Side-chain swaps in a minibinder against an HTH cro/C1-type domain-containing protein

The target is an HTH cro/C1-type domain-containing protein, taken here as the sequence: MKKGKMVKAQPMPDLNTEFSMETLGSAIRSKRTDRGWRIDDLAAKANLSRRTIMKIEKGDTNVTFTNVLILMDILGLSLRLIDLNLLVRSHNQITFQDENSVRSNEEGWYE

The starting binder has the sequence: SIEIYKILIEETKREIREVKREIKRVEDEIERKLDELERVGGGKEAERIERALFALEDENDALFYDKFILKERLRRLKRRLRAALAAAQ

Every structure and binding effect described here is predicted by computation, and none is measured.

The starting design serves as the template until a variant improves on it. The first swap, D58S, replaces an aspartate on the binder's second helix that forms a salt bridge with target Arg38. The modelled interaction gets weaker. The variant cannot be placed reliably on the target, plausibly because a neutral serine cannot supply the charge that pairs with the arginine.

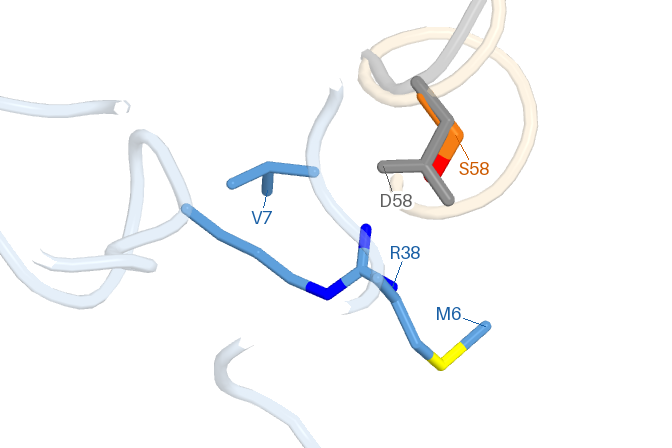
D58S is overlaid on the template pose, with the old side chain gray, the new one orange, and target Met6, Val7 and Arg38 blue. The close-ups each come from a single predicted structure, whose polar contacts are dashed; only those that persist from model to model count as bonds in the text.

The next step combines D35K and Y65H. Asp35, on the first helix, pairs with target Arg51, while Tyr65, on the second, lies against target Lys8 and Pro11 and makes a backbone hydrogen bond to Gln10. This variant scores below the template. Its pose is uncertain, but lysine may repel Arg51, and the smaller histidine may cover the target's loop less well.

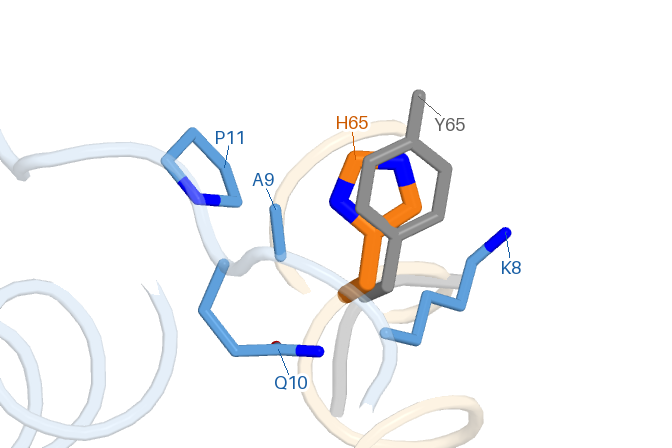
Y65H is laid onto the template pose beside target Lys8, Ala9, Gln10 and Pro11.

L34V and F54L alter a hydrophobic residue on each helix. Leu34 rests against target Arg50 and Arg51, and Phe54 against target Arg38 and Asp40, with a backbone hydrogen bond to Arg38. Predicted binding is weaker. No dependable arrangement emerges, although the shorter valine might fail to reach the arginine stems. Its effect cannot be separated from that of Leu54.

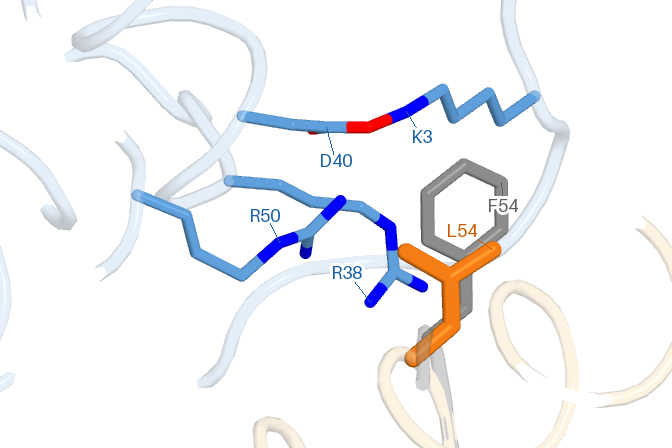
F54L is shown with target Lys3, Arg38, Asp40 and Arg50.

In E27F and E50Y, two glutamates become aromatic. Glu27, on the first helix, only grazes target Met54 and Lys58, whereas Glu50, on the second, bridges to target Arg50 near the like-charged Asp40. The pair is predicted to impair binding. With no trustworthy pose the cause stays open, though bulky rings may fit poorly among these largely charged neighbors.

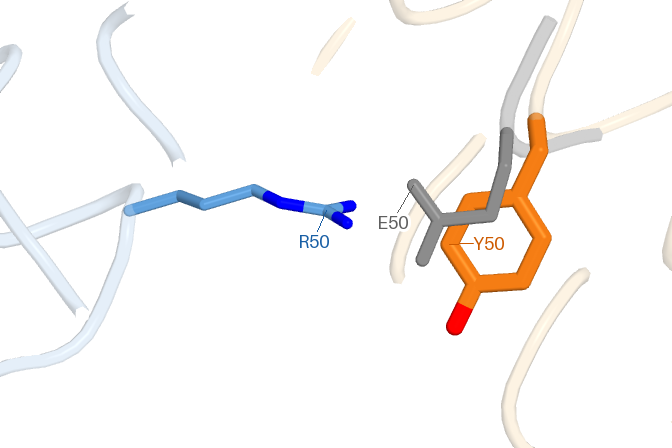
E50Y appears next to target Arg50.

E38W removes a first-helix salt bridge to target Arg51. It comes with D61H, at a second-helix aspartate that pairs with target Arg29 and Arg32, makes a backbone hydrogen bond to Gln10 and sits near the target's Glu57. The result is expected to be a weaker binder. Its position on the target is unresolved, and the loss of acidic partners for the arginines is a likely reason.

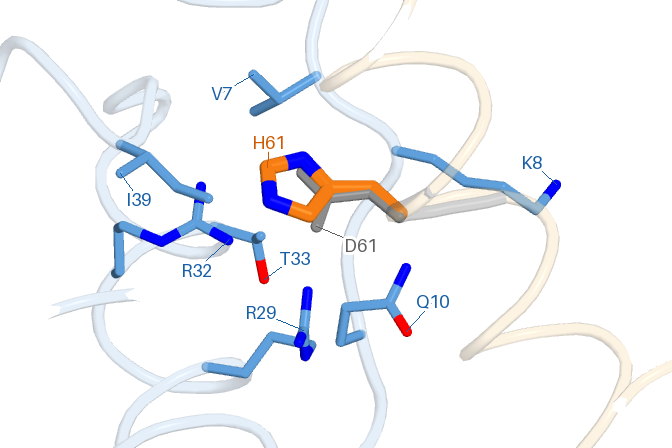
D61H is superimposed on the template pose near target Gln10, Arg29 and Arg32.

D61G and Y65M change the same arginine-binding aspartate along with the tyrosine that covers target Lys8 and Pro11. The modelled interaction weakens, and no clear binding mode is found. Glycine offers no charge and tends to destabilize helices, while methionine lacks a flat ring, so either swap could be responsible.

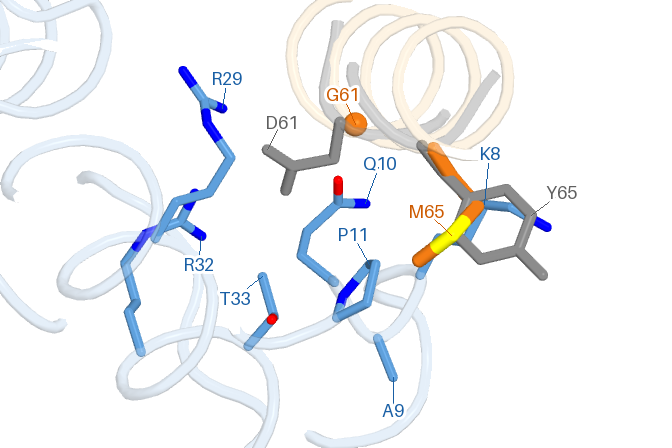
D61G and Y65M are overlaid on the template pose, with target Lys8, Pro11, Arg29 and Arg32 nearby.

With E38Y and D61I, the binder's partners for target Arg51 and for target Arg29 and Arg32 become tyrosine and isoleucine. The design scores below the template and has no well-defined pose. Different replacements at this pair of positions have now fared alike, which suggests that at least one of the carboxylates matters.

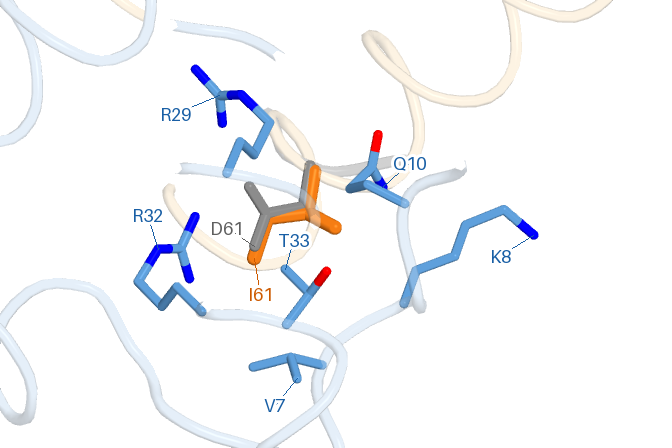
D61I is set into the template pose among target Gln10, Arg29, Arg32 and Thr33.

E50K, made alone, reverses the charge of the glutamate lying near target Arg50 and Asp40. Predicted binding is essentially unchanged, and the template stays. Lys50 makes no lasting contact, and binder Glu57 is no longer close to target Asp40. The lost salt bridge may be offset by reduced repulsion, or it may simply contribute little.

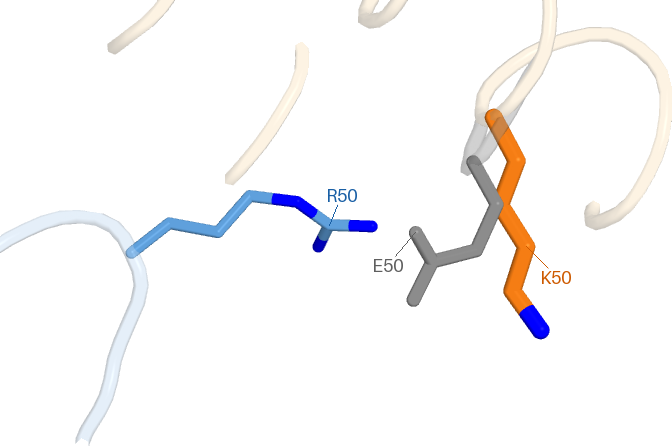
E50K is drawn with target Arg50.

E57A and F64T both fall on the second helix. Binder Glu57 touches target Ile39 and pairs with Arg50, close to Asp40, and Phe64 leans on target Arg29. Together the swaps are predicted to impair binding. The new contacts cannot be read with confidence, but both side chains shrink, probably giving up packing as well as a salt bridge.

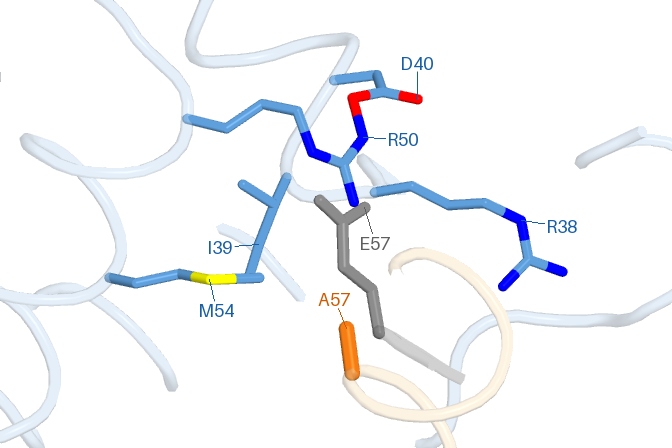
E57A is shown among target Arg38, Ile39, Asp40, Arg50 and Met54.

E31A changes a first-helix glutamate that both lies along target Arg51 and forms a salt bridge with it. Predicted binding is weaker, and the variant finds no settled placement. Since binder Asp35 and Glu38 are still present, the other acids around Arg51 apparently cannot stand in for Glu31.

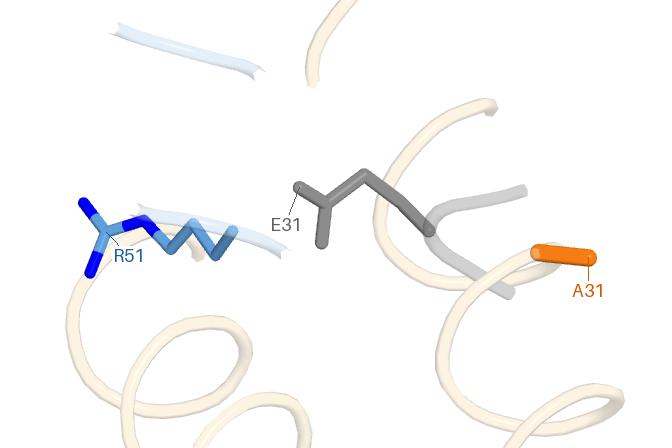
E31A appears beside target Arg51.

The following step joins L34I, at the leucine against target Arg50 and Arg51, with D58H, at the aspartate paired with target Arg38. This design is expected to be a weaker binder. Its geometry is uncertain. Loss of the Asp58 charge would agree with the serine result, although the branching of isoleucine could also contribute.

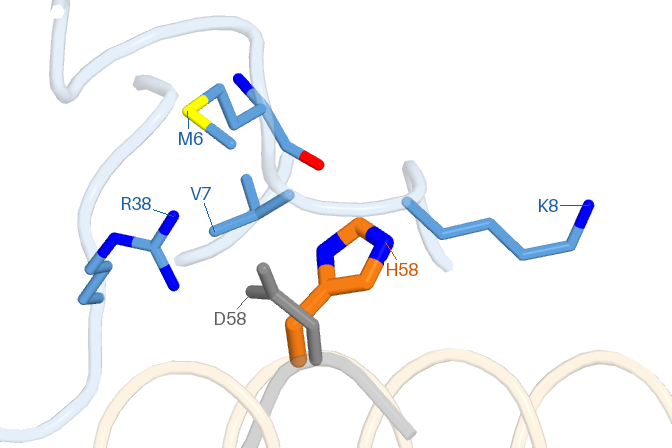
D58H is laid onto the template pose with target Met6, Val7, Lys8 and Arg38.

E50D shortens the acid near target Arg50 and Asp40, and F64W enlarges the ring resting on target Arg29. The modelled interaction gets much stronger, and this variant becomes the template. Asp50 keeps the salt bridge without crowding Asp40, while Trp64 reaches target Lys58 as well as Arg29. Elsewhere, binder Glu57 gains a bridge to target Arg38, and Tyr65 gains packing against target Ala9 and Gln10. Binder Phe54 loses contact with Asp40, Glu57 with Ile39, and Asp61 gives up its hydrogen bond to Gln10. A broad indole is well suited to long cationic side chains and may explain the gain, but neither swap is tested alone.

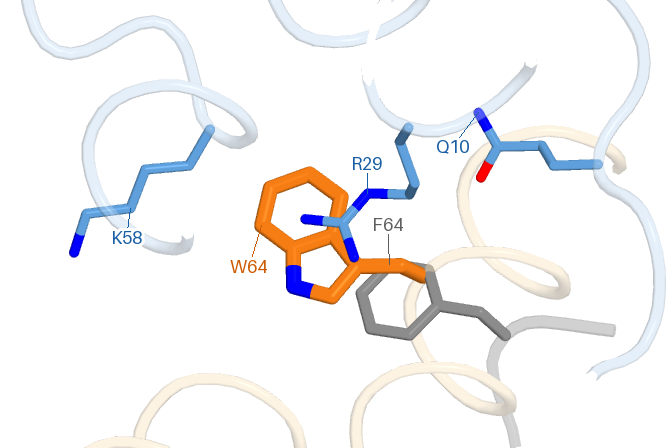
F64W is shown with target Gln10, Arg29 and Lys58.

On this new template, I16Q changes a first-helix residue with no regular target contact, and E57R changes the glutamate now bridging target Arg38 and Arg50. The variant scores far below the template. No credible pose is obtained. An arginine placed between two others is probably repelled, though losing Ile16 might also disturb the binder's own fold.

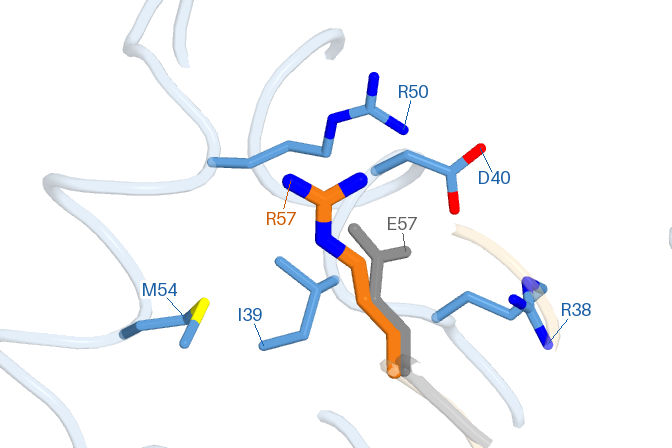
E57R is overlaid on the template pose near target Arg38, Asp40 and Arg50.

K71L and L74V lie farther along the second helix, where Lys71 pairs with target Glu22 and Leu74 has no consistent partner. The modelled interaction stays about the same, and the swaps are not kept. Neither new residue holds a contact with the target, so the bridge to Glu22 seems dispensable.

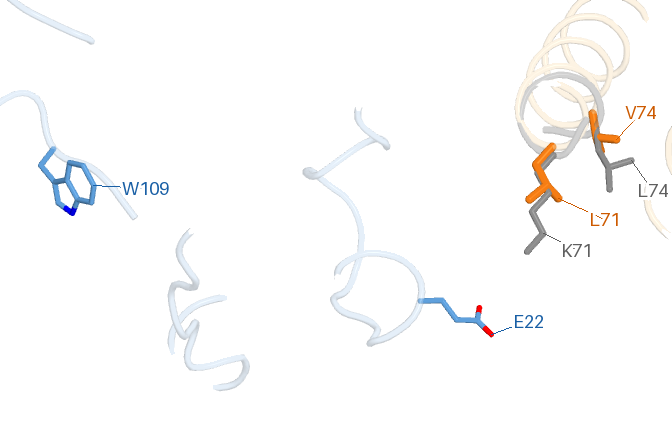
K71L and L74V are drawn with target Glu22 and Trp109.

D50Y and E57Q replace the acids that share target Arg50, the second of which also engages target Arg38. Predicted binding is much weaker, with no reliable model of the complex. Because position 50 gave up its negative charge harmlessly in E50K, suspicion falls on the loss of binder Glu57, although a tyrosine at 50 may carry its own cost.

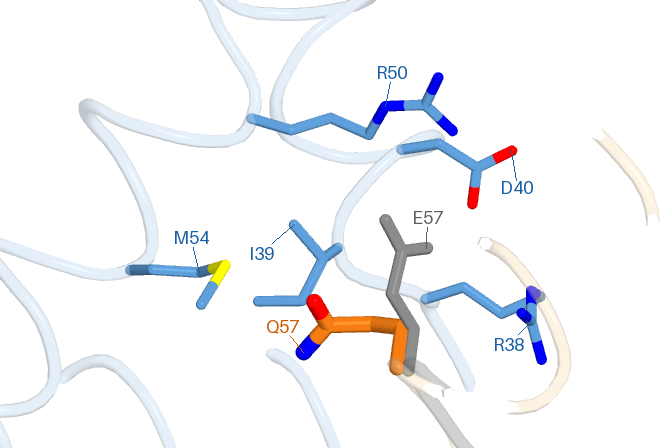
E57Q is superimposed on the template pose beside target Arg38, Ile39, Asp40 and Arg50.

N60Y changes a second-helix asparagine that only brushes target Met54. The swap is predicted to improve binding and is carried into the template. Tyr60 lies against target Ile39 and Met54, and binder Glu57 gains a hydrogen bond to the backbone of target Asp40, while binder Glu27 loses its contact with Met54. The ring probably covers a hydrophobic patch that asparagine is too small and polar to use.

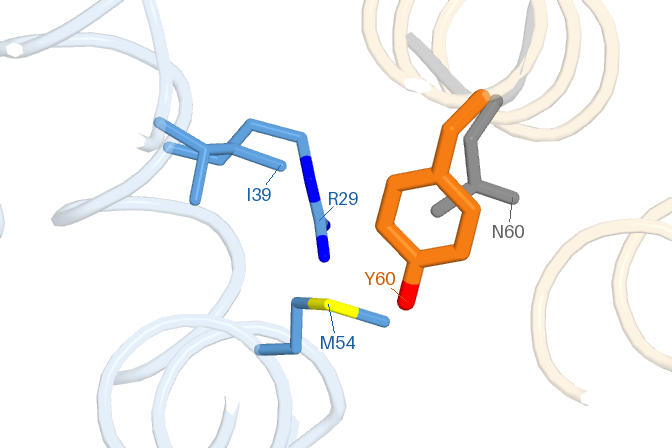
N60Y is shown with target Arg29, Ile39 and Met54.

K13E, at a first-helix position without a steady target contact, is paired with D58Y. In the current template, Asp58 bridges to target Arg38, touches Gly4 and Lys5, and hydrogen bonds to the Lys5 backbone. The design scores below the template. Tyr58 lies instead along target Met6, Val7 and Lys8. Binder Glu57 and Asp61 gain hydrogen bonds to target Ile39 and Gln10, respectively, while Phe54 loses its contact with target Lys3 and its hydrogen bond to Arg38. The new contacts seem not to repay the lost salt bridge, in keeping with the other swaps at 58, though Glu13 may play a part.

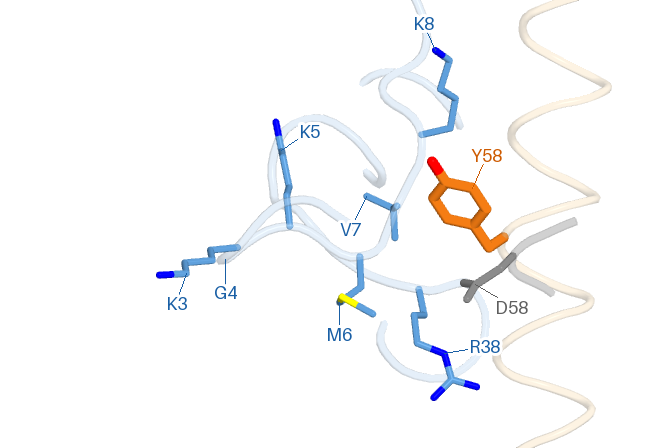
D58Y appears alongside target Lys3 through Lys8 and Arg38.

D50E restores glutamate opposite target Arg50, and F54N replaces the ring that touches target Lys3 and Arg38, at a residue with a backbone hydrogen bond to Arg38. Predicted binding is stronger, and both swaps are kept. Glu50 retains its bridge but is again near target Asp40, and Asn54 keeps only packing against Arg38. Binder Asp58 now also rests against Arg38, while binder Glu57 regains target Ile39 and loses both its Arg38 bridge and its like-charge approach to Asp40. A smaller residue at 54 may let its neighbors settle, but these mixed changes do not clearly explain the gain.

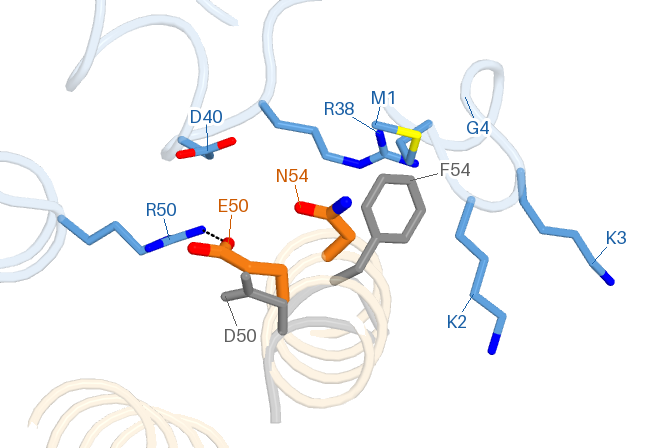
F54N and D50E are drawn with target Lys3, Arg38, Asp40 and Arg50.

This variant is the best design overall. It differs from the start by F54N, N60Y and F64W, has a confidently modelled interface, and is expected to be a much stronger binder than the starting design. Its sequence is: SIEIYKILIEETKREIREVKREIKRVEDEIERKLDELERVGGGKEAERIERALNALEDEYDALWYDKFILKERLRRLKRRLRAALAAAQ

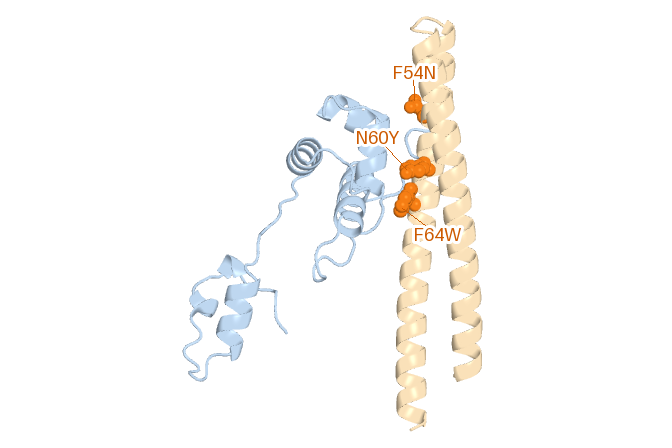
The whole final complex shows the target in pale blue and the binder in pale orange, with side chains that differ from the start as orange spheres.

The predictions favor a binder that meets this target's arginines with acids. On the first helix, Glu31, Asp35 and Glu38 surround target Arg51, with Leu34 packed alongside. On the second, Glu57 pairs with target Arg50, Asp58 with Arg38, and Asp61 with Arg32. Single swaps support the need for Glu31 and Asp58, whereas the evidence for the others comes from paired swaps.

The predictions also favor large aromatic side chains beside these charges: Tyr60 on target Ile39 and Met54, Trp64 against target Arg29 and Lys58, and Tyr65 and Phe68 along the target loop from Lys8 to Pro13. Of the gains, only that of Tyr60 is isolated. Binder position 54 can be small and polar, and the salt bridges from positions 50 and 71 appear optional. The changes to avoid are neutralizing or reversing the central acids, even in exchange for more packing, and, less certainly, shrinking the side chains at 34, 64 and 65.